# Antibody Fv mutations at a Rieske protein interface

The target is a Rieske (2Fe-2S) protein from Gemmatimonadaceae.

Target sequence: MHRATRRADGTAKYPIPAVDGATIDADNEVILVRTGGKVMAFALSCPHQRAMLKIKGGDTAFLCPKHKSEYRIDGEYIRGRATRSMDRRAITKDGRELVVDVDSVIQSDEDAAGWAAASVSV

Starting Fv (heavy chain H:, light chain L:, each numbered sequentially): VH: EVQLVESGGGLVQPGGSLRLSCAASGFTISYDAMHWVRQAPGKGLEWVASIDLYDDDTSYADSVKGRFTISADTSKNTAYLQMNSLRAEDTAVYYCAREETYSGLFRRQKMEGLEYWGQGTLVTVSS VL: DIQMTQSPSSLSASVGDRVTITCRASQSVFRRLAWYQQKPGKAPKLLIYSAYNLESGVPSRFSGSRSGTDFTLTISSLQPEDFATYYCQQLFSDPLTFGQGTKVEIK

A model of the two together, with the target as the first chain:
């Protein structure tokens, strides 16, 4: 994965992923996901207790190592102690680049419509 | 207005016990992480314990494990630190602090810092 | 346990000086680091959260930066109210350790 430098305005820029899948930028705490013709960004922190999520294979794409909460590739909650899906970060498309606000948090239980809409088509 | 007020400090003999309280106002503690941080006279800050009130998960510094217990009573909006088997080296000002886990108002992450602190309560462990 | 080593332990400076305090983590803590200011007899005050972000109400002369495991608090132009002790704290892994502190004194 391309490691983006945090900009002074609190954003990071990423190239559009060439293939479907998930990659982690741990320094900015961003998970970048391409699936279903869309790209979305997630907080690396598990909604439960902020443990850094790990990428897994199969139906469980992400796993919290602390309390074993499980999430799908689109961030949807499967099971575990968390009470919501993975938090999304604000993402926009700027030409051939993706711009992520690395401090933004969109919570599925507070803003379900905003959460679902936080993606860009590719 | 967020406010944290510690109480329960005092003078105690080695081997004794004290229970500290941290009464919160201006917020409900149900979804926050609450911390105890201590400072021995003339010394730096030492993290002691935390409780995540999301699921009551607790964590402790090695120096206090097995002797101190952090807890909370959400009906009283209060966190506690039960301190048993006290030692001279436990002498310190004890601060409670809140780690804000909620950032929805401005859609900003604010969970990497202790934002609010109480005034502290002094615990002296002396013969 | 992650050790947080601050340097210097103390410094003397004049009003208007640029002050730089460093904090080194013994292993990666990513951006999960906070800076605090403490004046005698007072509780600590949060200055910087998430390594970079200025807490509300904190003057813009304070800034935080990171290079790997090295974190820096900078005061661009020291003011009389900035003479205090400064602490870093990592919030990545329990125990959530503090640095030993840096005392900033009047020259």
């Amino acid at each position: 994965m391309h490691r983006a430098t945090r900009r002074a305005d609190g954003t990071a820029k990423y190239p559009i992923p060439a293939v479907d899948g998930a990659t982690i930028d741990a320094d900015n705490e961003v998970i970048l996901v391409r699936t279903g013709g869309k790209v979305m960004a997630f907080a690396l922190s598990c909604p439960h207790q902020r443990a850094m999520l790990k990428i897994k294979g199969g139906d469980t794409a992400f796993l919290c190592p602390k309390h074993k909460s499980e999430y799908r590739i689109d961030g949807e909650y499967i099971r575990g102690r968390a009470t919501r899906s993975m938090d999304r970060r604000a993402i926009t498309k700027d030409g051939r680049e993706l711009v992520v606000d690395v401090d933004s948090v969109i919570q599925s239980d507070e803003d379900a419509a905003g959460w679902a809409a936080a993606s860009v088509s590719v | 207005e967020v406010q944290l007020v510690e109480s329960g400090g005092g003078l105690v003999q080695p081997g004794g016990s004290l229970r500290l309280s941290c009464a919160a106002s201006g917020f409900t503690i149900s979804y926050d992480a609450m911390h105890w941080v201590r400072q021995a006279p003339g010394k730096g800050l030492e993290w002691v314990a935390s409780i995540d009130l999301y699921d009551d998960d607790t964590s402790y510094a090695d120096s206090v494990k097995g002797r101190f217990t952090i807890s909370a009573d959400t009906s009283k909006n209060t966190a506690y630190l039960q301190m048993n088997s006290l030692r001279a080296e436990d002498t310190a000002v004890y601060y409670c602090a809140r780690e804000e886990t909620y950032s929805g108002l401005f859609r900003r992450q604010k969970m990497e810092g202790l934002e609010y602190w109480g005034q502290g309560t002094l615990v002296t462990v002396s013969s | 346990d992650i050790q947080m080593t601050q340097s210097p332990s103390s410094l003397s400076a004049s009003v208007g000086d640029r002050v730089t305090i460093t904090c080194r983590a013994s292993q990666s803590v990513f951006r999960r680091l906070a800076w605090y200011q403490q004046k005698p007899g007072k509780a600590p005050k949060l200055l910087i959260y998430s390594a970079y972000n200025l807490e509300s109400g904190v003057p813009s002369r304070f800034s935080g930066s990171r290079s790997g495991t090295d974190f820096t608090l900078t005061i661009s132009s020291l003011q009389p109210e900035d003479f205090a002790t400064y602490y870093c704290q990592q919030l990545f892994s329990d125990p959530l350790t503090f640095g030993q502190g840096t005392k900033v004194e009047i020259k």

All structures and binding outcomes here are computational predictions, and none has been measured.

## CDR-H3 and the loops around target H48–M52

Step 1 introduces H:S103Y in CDR-H3, where the serine has no stable target contact. Predicted binding is much weaker, and the complex cannot be modelled reliably. The contacts offer no explanation.

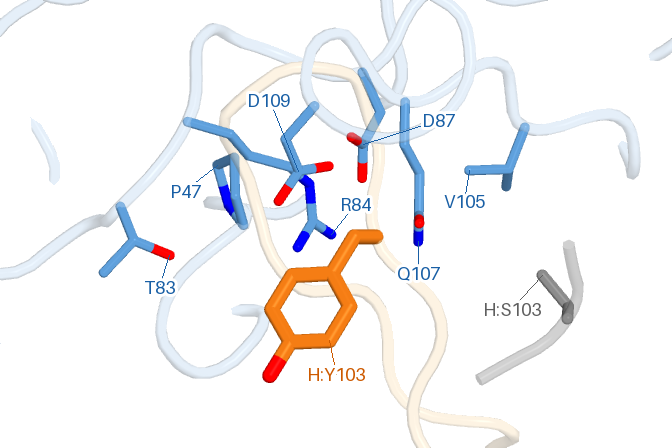
H:S103Y on the baseline pose near target T83, R84 and Q107, with the old side chain gray, the new one orange and target residues blue. These views use one predicted model apiece and draw its polar contacts as dashes; a bond that most other predictions lack is treated as absent in the text.

Step 2, L:R32E, reverses a CDR-L1 charge. The arginine forms a salt bridge with target E29, hydrogen-bonds to S45 and the R50 backbone, and rests against M52. The variant is expected to be a far weaker binder, with no dependable pose. Glutamate cannot donate those hydrogen bonds and would probably repel E29.

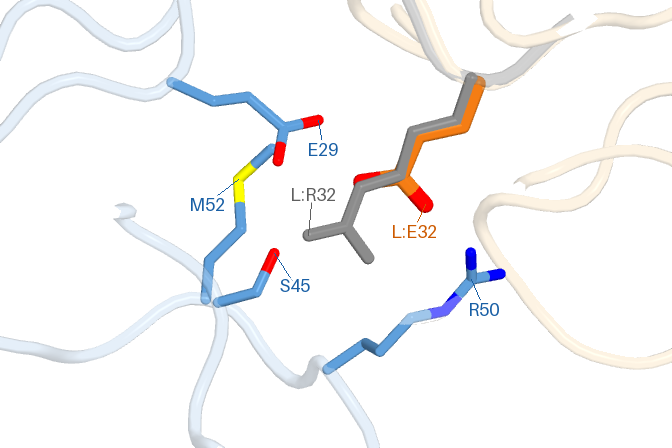
L:R32E on the baseline pose, with target E29, S45, R50 and M52.

In step 3, L:L91Y replaces a CDR-L3 leucine that does not consistently reach the target. The modelled interface deteriorates sharply, leaving the pose uncertain. No lost contact accounts for this, though an aromatic ring might disturb the neighbouring loops.

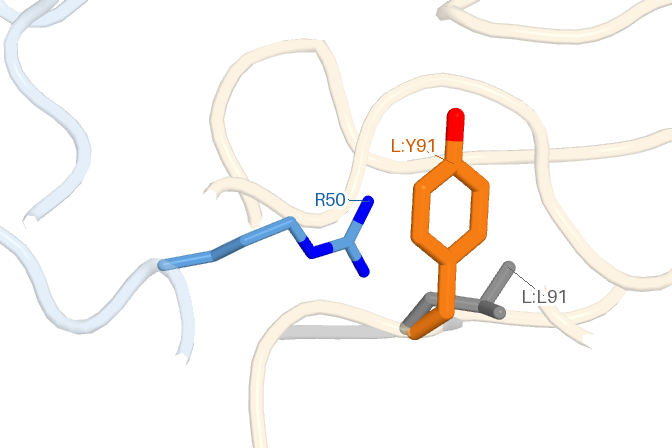
L:L91Y overlaid on the baseline pose near target R50.

Step 4 combines H:Y54L/L:L91F/L:F92G. H:Y54 in CDR-H2 lies against target H48 and T83, L:F92 meets target M52, and L:L91 has no lasting contact. The set is predicted to bind much worse and yields no credible pose. Lost aromatic packing or added bulk at L:91 could be responsible, but the effects cannot be separated.

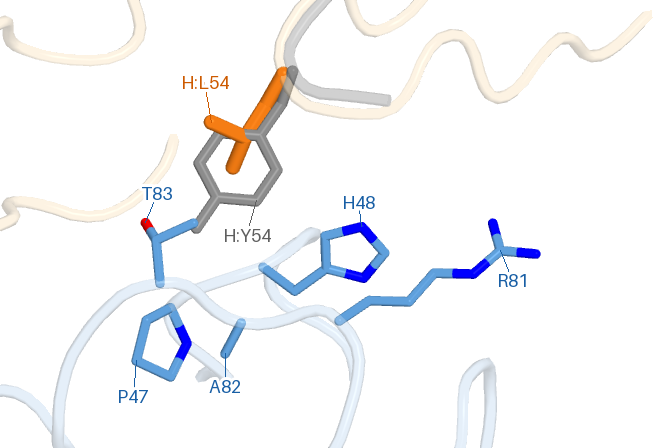
H:Y54L on the baseline pose, with target H48, R81 and T83.

Step 5 makes H:M111E in CDR-H3, where methionine leans against target R50. This is predicted to weaken binding greatly, and no reliable arrangement emerges. Although glutamate could in principle pair with arginine, the site seems to prefer methionine's flexible, nonpolar chain.

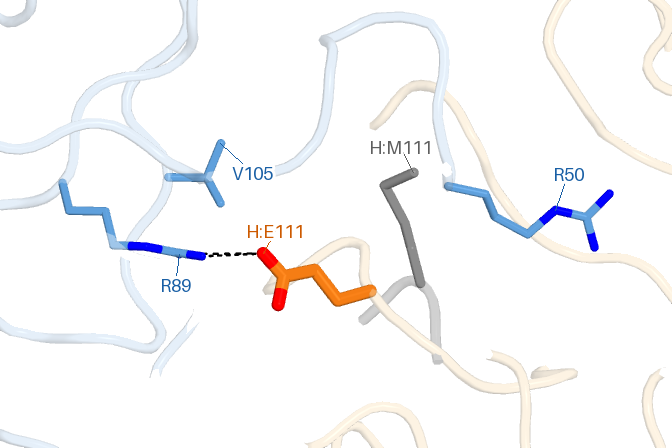
H:M111E with target R50, R89 and V105.

Step 6 returns to the noncontacting serine with H:S103A. Predicted binding is far weaker, again without a trustworthy pose. Since both alanine and tyrosine fare poorly, bulk alone is an unlikely cause. The small polar side chain may help shape the loop.

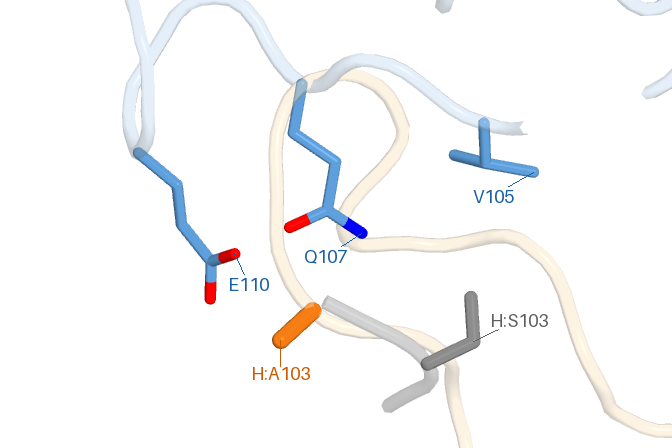
H:S103A on the baseline pose near target V105, Q107 and E110.

## The light chain near target R6

Step 7 applies L:R31N/L:Y52K/L:L91W. L:R31 in CDR-L1 pairs with target D103, hydrogen-bonds to the V102 backbone and touches E29, but sits near the like charges of R6 and R89. L:Y52 in CDR-L2 rests against target R6, while L:L91 has no stable partner. The variant is expected to be a much weaker binder, and its placement is unresolved. Losing the salt bridge may contribute, but no mutation is isolated.

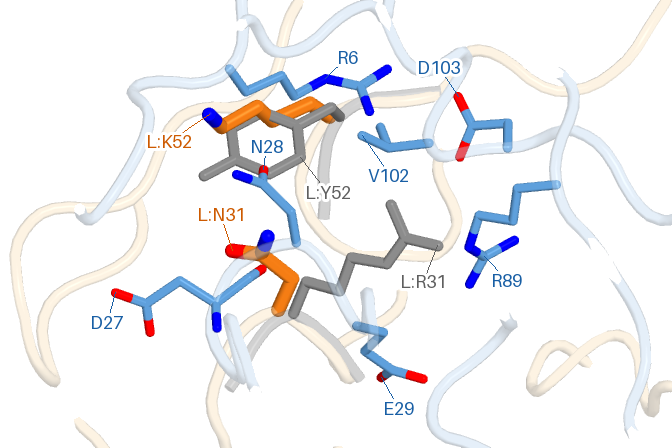
L:R31N/L:Y52K on the baseline pose, with target R6, E29, R89 and D103.

Step 8 tests L:Y52R alone, replacing the ring beside target R6. The modelled interface deteriorates severely, with no convincing pose. A positive side chain, like the lysine in step 7, plausibly trades aromatic packing for repulsion from R6.

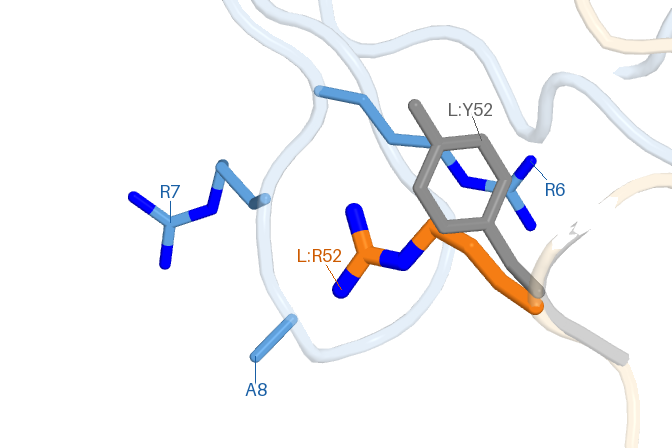
L:Y52R beside target R6, R7 and A8.

## CDR-H3 and its flanking contacts

Step 9, H:F106S, replaces a CDR-H3 phenylalanine that has no persistent target contact. The variant is predicted to bind better and becomes the baseline. Serine only grazes target V105, so direct contacts do not explain the gain. Removing an unengaged hydrophobic ring may let the loop settle differently.

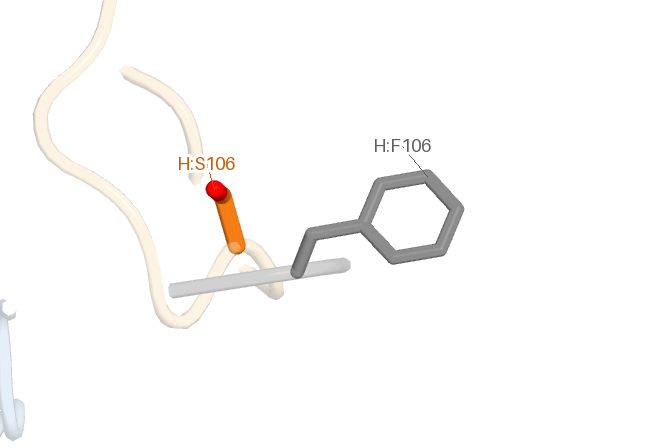
H:F106S with the previous binder laid onto the new pose and no target residue close enough to draw.

Step 10 introduces H:E112F. In the current baseline, this glutamate forms a salt bridge with target R50 but also lies near the negative E29. Predicted binding is stronger, and the mutation is retained. Phenylalanine settles against R50, while H:E99 loses its packing there. Relief of repulsion, together with the ring contact, probably outweighs the lost salt bridge.

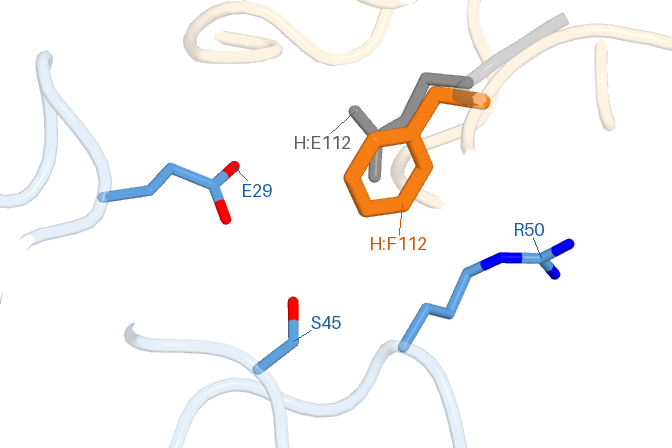
H:E112F with target E29, S45 and R50.

In step 11, H:L105M changes a leucine that just brushes target E110. Predicted binding is essentially unchanged, so the baseline keeps leucine. Methionine makes the same marginal contact, suggesting that this position distinguishes little between the two.

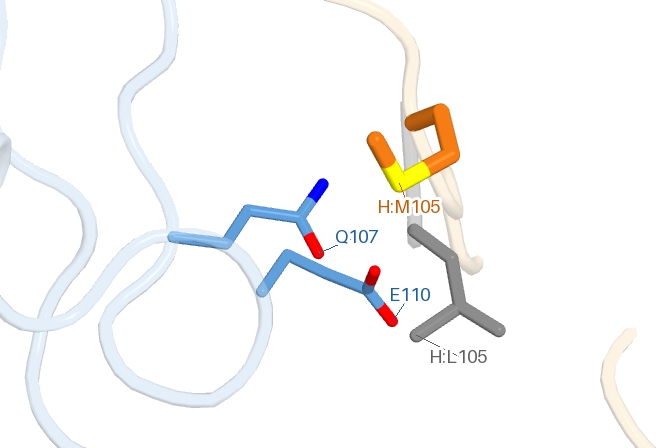
H:L105M near target Q107 and E110.

Step 12 combines H:Y102G/H:Q109P/L:F30Y. H:Y102 lies against target H48 and hydrogen-bonds to its backbone. H:Q109, initially bonded to target R89 and D103, has no stable contact in this baseline, and L:F30 touches target A26 and M52. The modelled interface improves, and all three mutations are carried forward.

The H:G102 backbone now hydrogen-bonds to target R84 and Q107, H:P109 meets V105, and L:Y30 keeps the phenylalanine's contacts. H:D52 gains a salt bridge to target R50 and H:S103 a hydrogen bond to R84, while H:F112 loses its R50 contact. Glycine's flexibility and proline's rigidity may together reseat CDR-H3, but no single mutation can be credited.

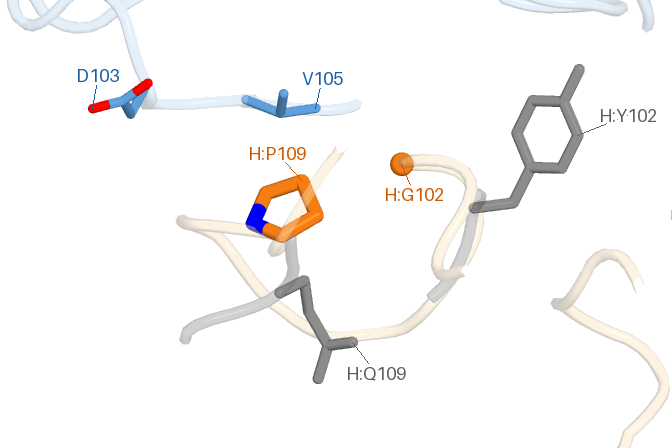
H:Y102G/H:Q109P with the previous binder laid onto the new pose, near target D103 and V105.

Step 13, H:G102P, replaces the glycine whose backbone bonds to target R84 and Q107. This is predicted to weaken binding, and glycine stays. Proline keeps the R84 bond and touches P47 and Q49, but loses Q107. H:Y54 exchanges its hydrogen bonds to target T83 for one to the R81 backbone, H:D55 loses its bond to H48, and H:F112 regains R50. Proline's constrained backbone, which lacks an amide hydrogen, likely unsettles this polar network.

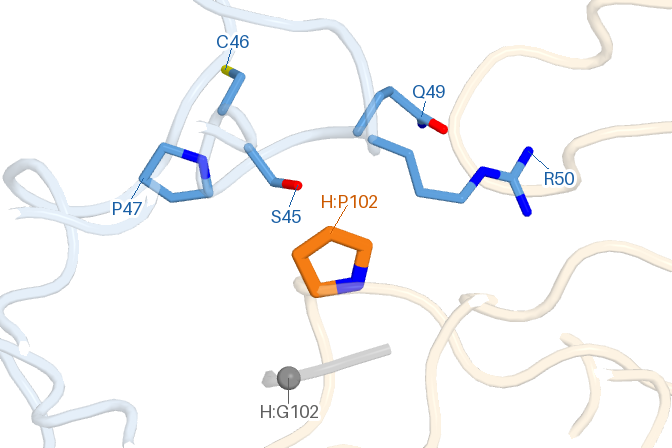
H:G102P with target P47, Q49 and R50.

## Contacts with target R50, D103 and K66

Step 14 makes H:M111I/L:N53F/L:D94N. H:M111 rests against target R50, L:N53 in CDR-L2 hydrogen-bonds to R6 and D103, and L:D94 in CDR-L3 skims K66. The variant is expected to be a far weaker binder and is not retained. H:I111 and L:N94 have no stable contacts, and L:F53 touches R6 and D103 without hydrogen bonding. H:S103 loses its bond to target R84, although H:F112 returns to R50. The lost hydrogen bonds and methionine packing are plausible causes, but their shares are unknown.

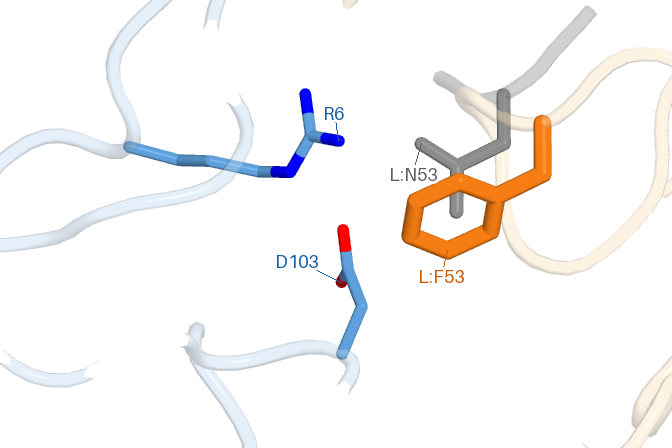
L:N53F with target R6 and D103.

## The complete interface

The best design is the step 12 baseline, carrying H:Y102G/H:F106S/H:Q109P/H:E112F/L:F30Y. It has a confidently modelled interface and is predicted to bind far better than the starting Fv.

Final sequence: VH: EVQLVESGGGLVQPGGSLRLSCAASGFTISYDAMHWVRQAPGKGLEWVASIDLYDDDTSYADSVKGRFTISADTSKNTAYLQMNSLRAEDTAVYYCAREETGSGLSRRPKMFGLEYWGQGTLVTVSS VL: DIQMTQSPSSLSASVGDRVTITCRASQSVYRRLAWYQQKPGKAPKLLIYSAYNLESGVPSRFSGSRSGTDFTLTISSLQPEDFATYYCQQLFSDPLTFGQGTKVEIK

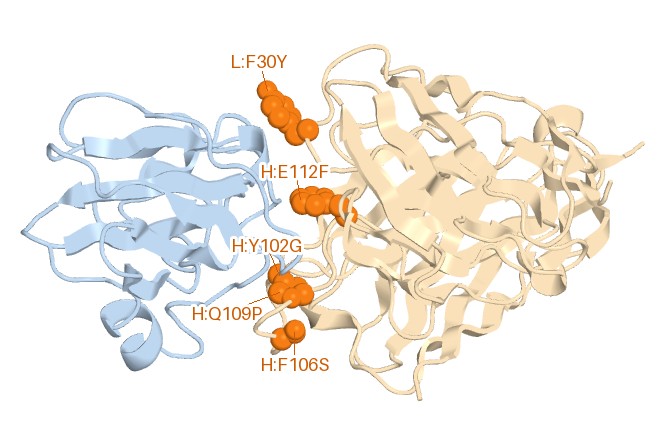
The final complex, with the target pale blue, the binder pale orange and side chains that differ from the start as orange spheres.

The predictions favor a light chain with arginines at L:31 and L:32, facing target D103 and E29, and hydrogen-bonding asparagine at L:53. Aromatic rings at L:30 and L:92 cover target M52, and another at L:52 meets R6. On the heavy chain, H:D52 and H:E99 pair with target R50 while H:M111 supplies nonpolar contact, and H:Y54 engages H48 and T83. Salt bridges from H:R107, H:R108 and L:R66 to target D111, D101 and D27, respectively, are present but untested.

In CDR-H3, the predictions favor glycine at H:102 and proline at H:109, as introduced together, serine at H:103 and H:106, and phenylalanine over glutamate at H:112. They disfavor acidic side chains near target E29 or at H:111, a positive charge at L:52, and proline at H:102. They also favor keeping L:L91 over an aromatic replacement, even though it makes no stable contact with the target.